Q: The target is an excisionase from Providencia, possibly just one domain of it, and the binder is a 90-residue minibinder.

Target: MKTVWIDEKSFLEMAQIGWIDYNNARLDDNKLLGIELPPRKKFPNHTYLKMTLADVTRFINDYNEAKKNQHD

Starting design: SAEEAAEEAEIEVALSGLSASTQRMVVNTVISQRMNMHGKLSKRTKRRLFRRLKRALRKAKSKKAIKRVLRLYIRRVDRAIRARRAALNQ

Folding the sequences together gives this model.
Amino acid sequence: MKTVWIDEKSFLEMAQIGWIDYNNARLDDNKLLGIELPPRKKFPNHTYLKMTLADVTRFINDYNEAKKNQHD
Amino acid sequence: SAEEAAEEAEIEVALSGLSASTQRMVVNTVISQRMNMHGKLSKRTKRRLFRRLKRALRKAKSKKAIKRVLRLYIRRVDRAIRARRAALNQ
């Protein structure tokens, strides 16, 4: 098993989420549209926090489903 | 190597259930990270590989084709790193 790590900028680009909404969710309930944001890990000597690709893609799948059910 | 195959398999599992559009974004991201993680490629080589990767992803119209692009570009990046290492050791 080989863990693939994604930084926050790449995550937001893939999920098409703006920094303002993201930061607000992290500071509030850690959720967007009821979907828990991926956990972050701090690496020594790295500027940016990272998330596993598995957590990122799972979040994106669930978040996109939640968006489909929004505003009918 | 076994580590490379395990990483490729992890990425392919992560692609499961995603739209083709999202899969292209994931493949672009993980290949780009691979090109940059080792600092072993010249700017010219990285620019060439990025351009070719973007073209290949644009032409990949199915999830099967996107996964083929992933496999191909993992090998191309690793081959380029090995070739540069060999050239620097001469």

How does the design sit?

A: The structures and every effect described here are computed predictions, not measurements. On the binder's first helix, E7 lies against the target's K2, E10 and I11 against its V4, and I11 and A14 against its L53. A14 also touches the target's T57 and hydrogen bonds to it through the backbone. In the following loop, L18 rests on the target's T57 and N61. On the second helix, M25 and V26 meet the target's M14, V26 also reaches its L53, and Q33 hydrogen bonds to the backbone of its W5.

Q: The starting design is our incumbent, the best so far, and each trial mutates the incumbent. Would swapping it for E3S+E7R improve our hit?

A: No, the prediction is a setback. On the first helix, E3 grazes the target's K2, while serine makes no lasting contact. E7 packs against that lysine, but arginine only skims the target's M1 and K2. Putting a positive charge beside lysine may hurt, though the two mutations cannot be separated.

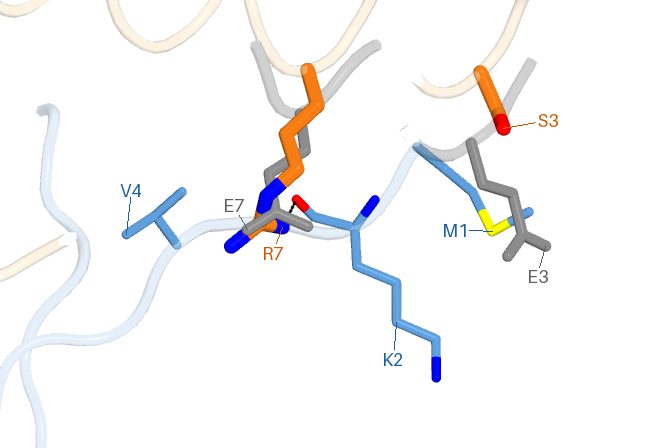
E3S+E7R near the target's M1, K2 and V4, with old side chains gray, new ones orange and target residues blue. Dashes in these pictures mark polar contacts in a single prediction; the text goes by what most predictions agree on, which may be fewer bonds.

Q: Does Q23R favour binding or disfavour it?

A: It is predicted to disfavour it. Neither side chain at this second-helix position keeps contact with the target, yet the binder's A14 loses its packing and hydrogen bond with the target's T57. The effect seems indirect.

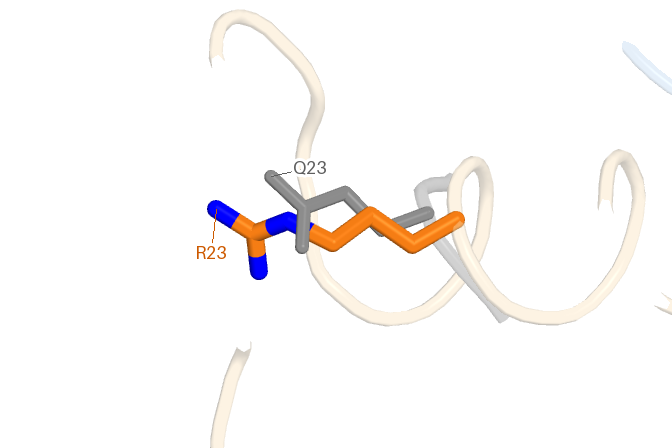
Q23R, with no target residue close enough to draw.

Q: Does E7T+A14D leave binding intact?

A: No, it severely impairs predicted binding, and no reliable bound arrangement emerges. Threonine shortens the side chain lying against the target's K2. Aspartate puts a charge where a small alanine fits against the target's L53 and T57. Burying that charge is plausibly costly, but either mutation could contribute.

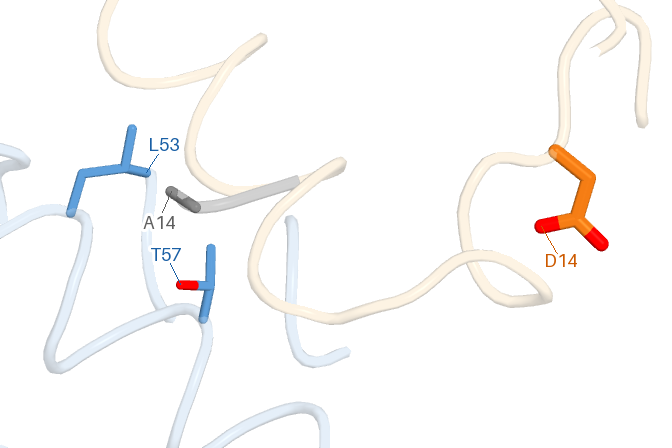
A14D beside the target's L53 and T57, with the variant overlaid on the earlier design's pose.

Q: Is M25R worth pursuing for binding?

A: Yes, it is predicted to bind better and becomes the incumbent. Methionine simply packs against the target's M14, whereas arginine hydrogen bonds to that residue's backbone and lies along the target's Q16. A long side chain with a hydrogen-donating tip seems to suit this polar edge. The binder's T29 also gains contact with the target's S10, while V26 loses the target's L53.

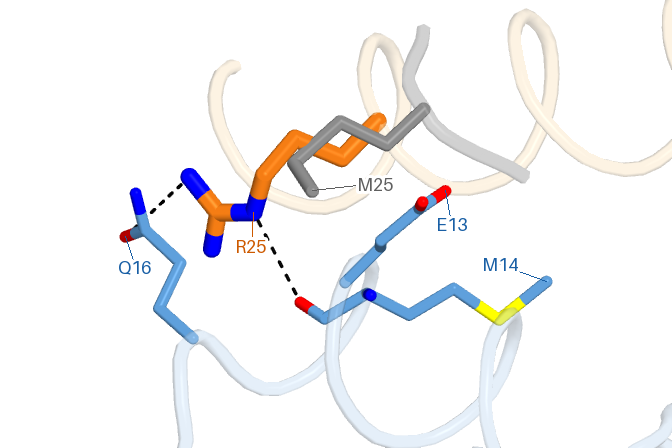
M25R with the target's E13, M14 and Q16.

Q: Would replacing the new incumbent with G17I+T29V improve our hit?

A: Yes, a predicted improvement, and both mutations carry forward. In the loop, glycine hardly reaches the target's N61, while isoleucine packs against it. On the second helix, valine keeps threonine's contacts with the target's S10 and M14 and adds its E13. The binder's Q33 also gains a hydrogen bond to the target's S10. Added nonpolar surface may help at either site, so the credit belongs to the pair.

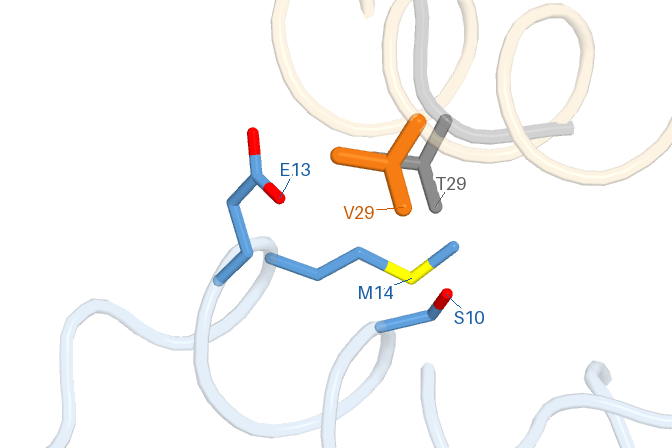
T29V with the target's S10, E13 and M14.

Q: Does Q33P help binding or hinder it?

A: It hinders it greatly in the prediction, leaving no trustworthy placement. Glutamine hydrogen bonds to the target's W5 backbone and S10. Proline cannot supply those side-chain bonds and may also distort the second helix.

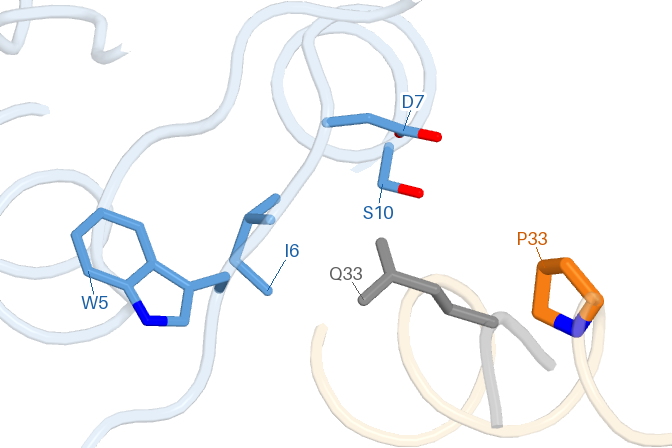
Q33P with the target's W5, I6, D7 and S10.

Q: Does binding survive H38S?

A: Yes, predicted binding is essentially untouched, and the incumbent stays. Neither histidine nor serine at this loop position engages the target consistently, which fits the neutral result.

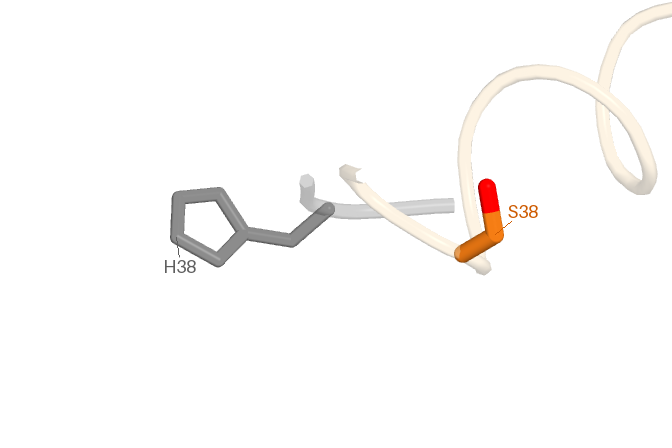
H38S, with the old binder overlaid on the new pose and no target residue near enough to show.

Q: Is R25H worth pursuing?

A: No, it is expected to bind far worse, and its position on the target becomes uncertain. In the incumbent, arginine packs against the target's M14 and Q16, hydrogen bonding to the backbone of the first and also to the second. Histidine is shorter and usually neutral, so it probably cannot span the same sites.

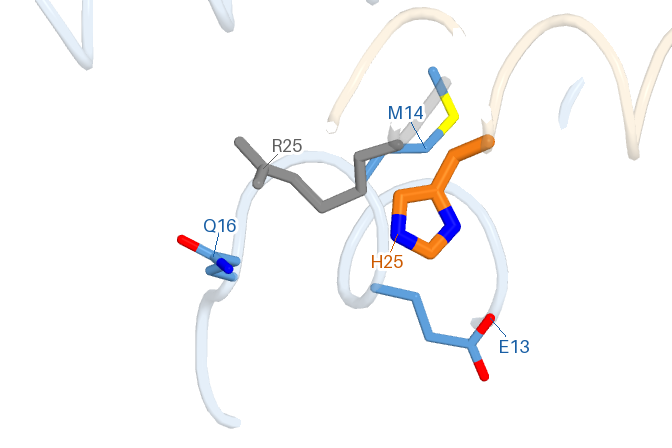
R25H with the target's E13, M14 and Q16.

Q: Would trading the incumbent for L18G improve our hit?

A: No, a large predicted setback, with no dependable complex. Glycine removes the side chain resting on the target's T57 and N61, and may loosen the binder's loop as well.

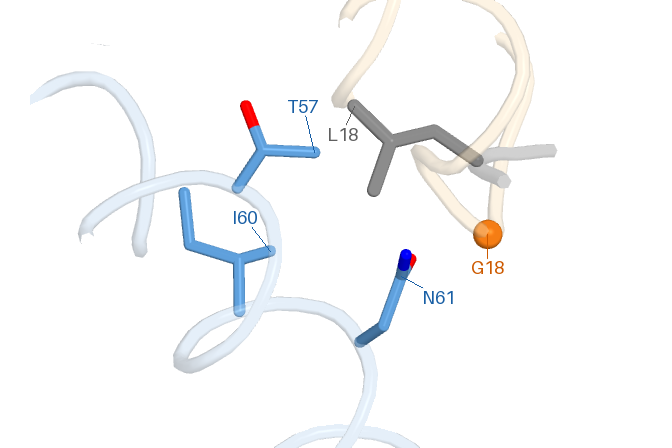
L18G with the target's T57, I60 and N61.

Q: Does L18Y favour binding or disfavour it?

A: It strongly disfavours predicted binding, again without a reliable placement. Tyrosine offers ample surface, but its rigid ring and hydroxyl may not fit where leucine nestles against the target's T57 and N61.

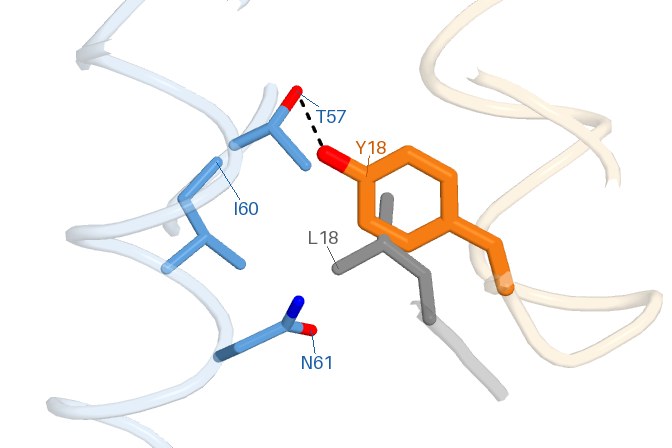
L18Y beside the target's T57, I60 and N61.

Q: Does E3Q+V29Y leave binding intact?

A: No, modelled binding is badly impaired. Glutamine at position 3 remains marginal, brushing the target's M1 and K2. Tyrosine at 29 keeps the target's S10 and M14 but trades its E13 for its I6. The binder's Q33 loses its bond to the target's S10, and E10 loses contact with the target's K2. Crowding by the ring is plausible, although the mutation is not isolated.

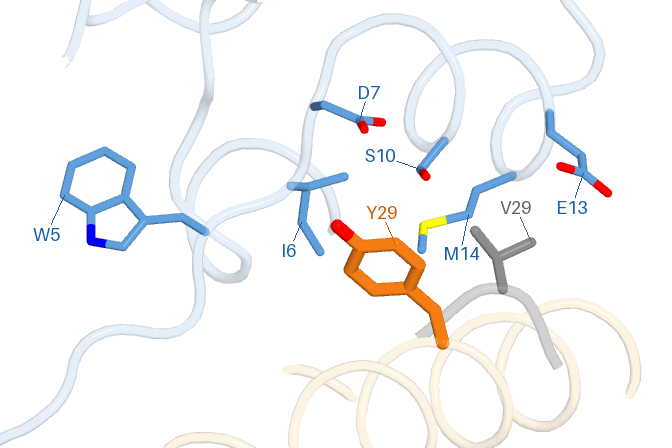
V29Y with the target's W5, I6, D7, S10, E13 and M14.

Q: Is I17L worth pursuing for binding?

A: No, it is predicted to bind worse. Both side chains pack against the target's N61, but the distant bond from the binder's Q33 to the target's S10 disappears. Their different branching may alter how the binder settles, though the local contacts do not explain the loss.

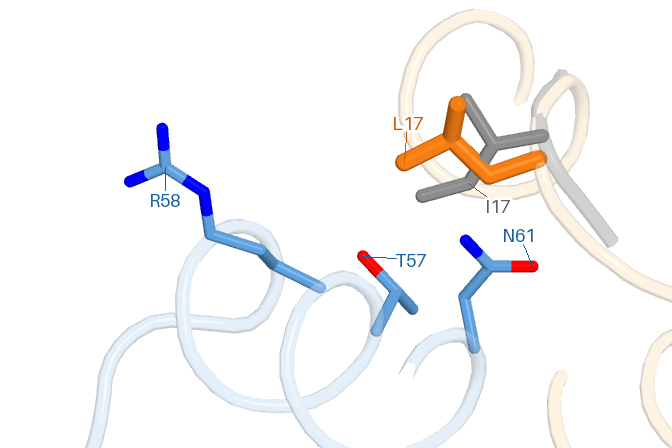
I17L with the target's T57, R58 and N61.

Q: Would swapping in L18N improve our hit?

A: No, the predicted setback is large, and no convincing bound pose appears. Asparagine is near leucine in size but polar, which suggests that the spot against the target's T57 and N61 needs nonpolar packing despite those residues' polar groups.

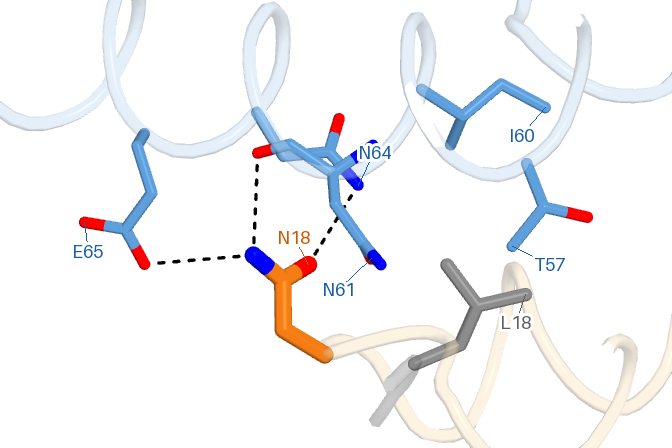
L18N with the target's T57, I60, N61, N64 and E65.

Q: Does R25M, restoring the starting residue, favour binding or disfavour it?

A: It disfavours it heavily in the prediction. Methionine packs against the target's E13 and M14 but lacks arginine's hydrogen bonds, and the binder shifts. Its I17, L18 and T22 gain contacts with the target's T57, I60 and M14 respectively, while E10 leaves the target's K2 and V4, and I11 leaves its L53. Arginine's bonds may therefore help position the whole binder.

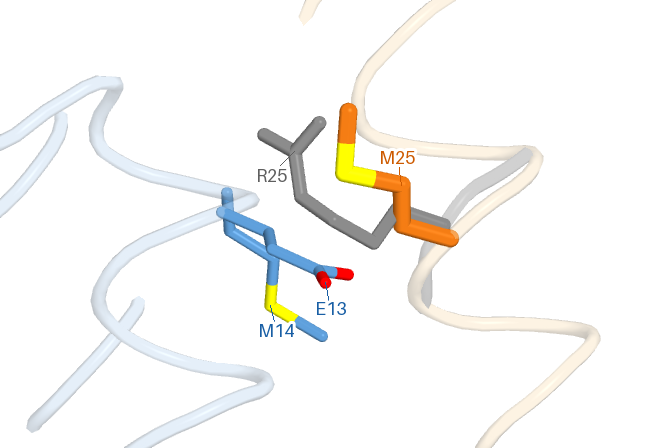
R25M with the target's E13 and M14, the old binder overlaid on the new pose.

Q: Does L18F preserve binding?

A: No, predicted binding falls sharply. Phenylalanine keeps the target's T57 but touches its I60 in place of N61. The binder's I17 gains contact with the target's T57, while A14 loses its backbone bond to it. Together with the glycine, tyrosine and asparagine results, this suggests that leucine's shape matters as well as its nonpolar character.

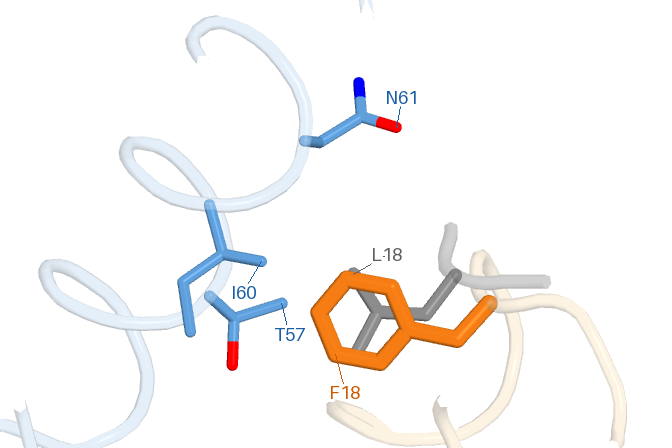
L18F with the target's T57, I60 and N61.

Q: Is I11V worth taking forward?

A: No, it is expected to bind worse. The shorter valine still touches the target's L53, but the binder loses the hydrogen bonds from A14 to the target's T57 and from Q33 to its S10. Isoleucine's extra carbon may help seat the first helix.

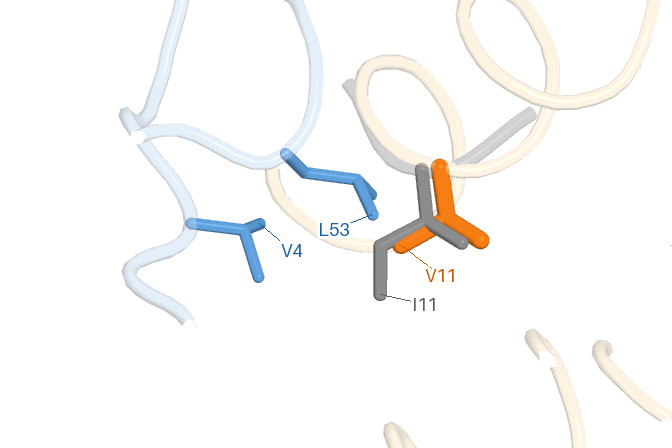
I11V with the target's V4 and L53.

Q: Would exchanging the incumbent for D78N improve our hit?

A: Yes, a predicted improvement, and it becomes the incumbent. The mutation removes a negative charge from the fourth helix, but neither side chain has a persistent contact with the target. The contacts leave this gain unexplained.

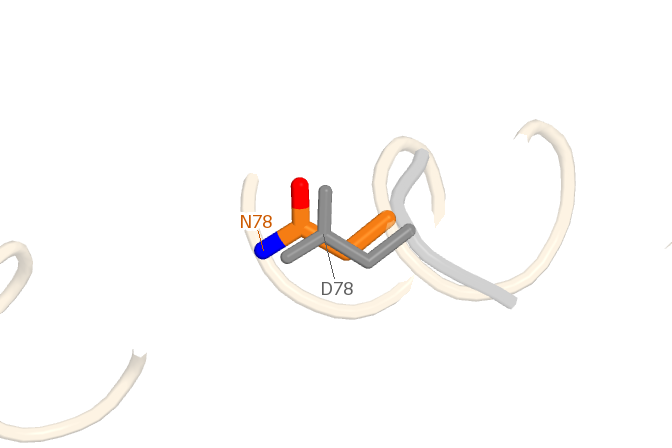
D78N, with no target residue within drawing distance.

Q: Does I17V+T22H favour binding or disfavour it?

A: It is predicted to disfavour it. Valine at 17 touches the target's T57 instead of its N61. On the second helix, histidine keeps threonine's hydrogen bond to the target's N64 and adds packing there. The binder's I11 and L18 gain the target's V4 and I60 respectively, but R25 loses its bond to the target's M14 backbone. That loss may outweigh the added packing, and neither mutation can be singled out.

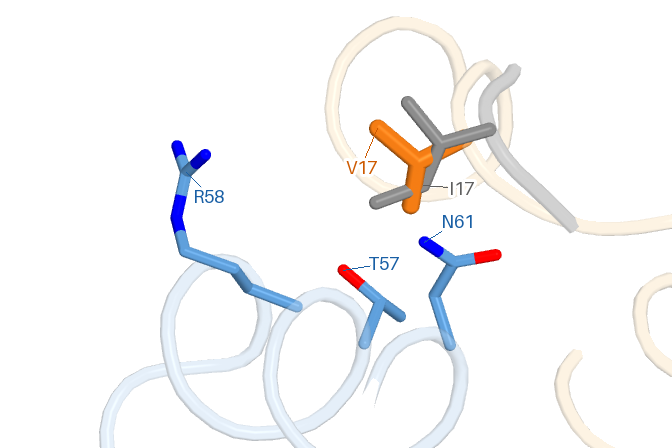
I17V with the target's T57, R58 and N61.

Q: Which design comes out best overall?

A: The one carrying G17I+M25R+T29V+D78N. It is predicted to bind far better than the start, with a confidently modelled interface.

Final design: SAEEAAEEAEIEVALSILSASTQRRVVNVVISQRMNMHGKLSKRTKRRLFRRLKRALRKAKSKKAIKRVLRLYIRRVNRAIRARRAALNQ

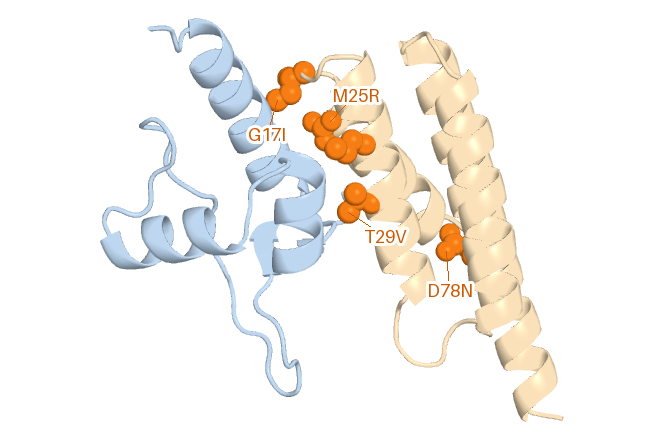
The final complex, with the target pale blue, the binder pale orange and side chains that differ from the start shown as orange spheres.

Q: What does this target want from a binder?

A: The predictions favour close nonpolar packing held in place by hydrogen bonds. Around the target's L53, T57 and N61, they favour isoleucine at binder positions 11 and 17, leucine at 18 and probably a small alanine at 14. Valines at 26, 29 and 30 cover the target's M14. The favoured polar anchors are the binder's R25, bonding to the target's M14 backbone and Q16, and Q33, bonding to its W5 and D7 backbone and S10. The binder's T22 bonds to the target's N64, while E7 and E10 lie against its K2.

The predictions argue against glycine, asparagine or aromatic rings at 18, histidine or methionine at 25, and proline at 33. Even I11V and I17L fare worse. Arginine at 7, aspartate at 14 and tyrosine at 29 are suspect, but appear only in paired mutations. Away from the interface, the predictions favour keeping glutamine over arginine at 23 and choosing asparagine over aspartate at 78, for reasons that remain unclear.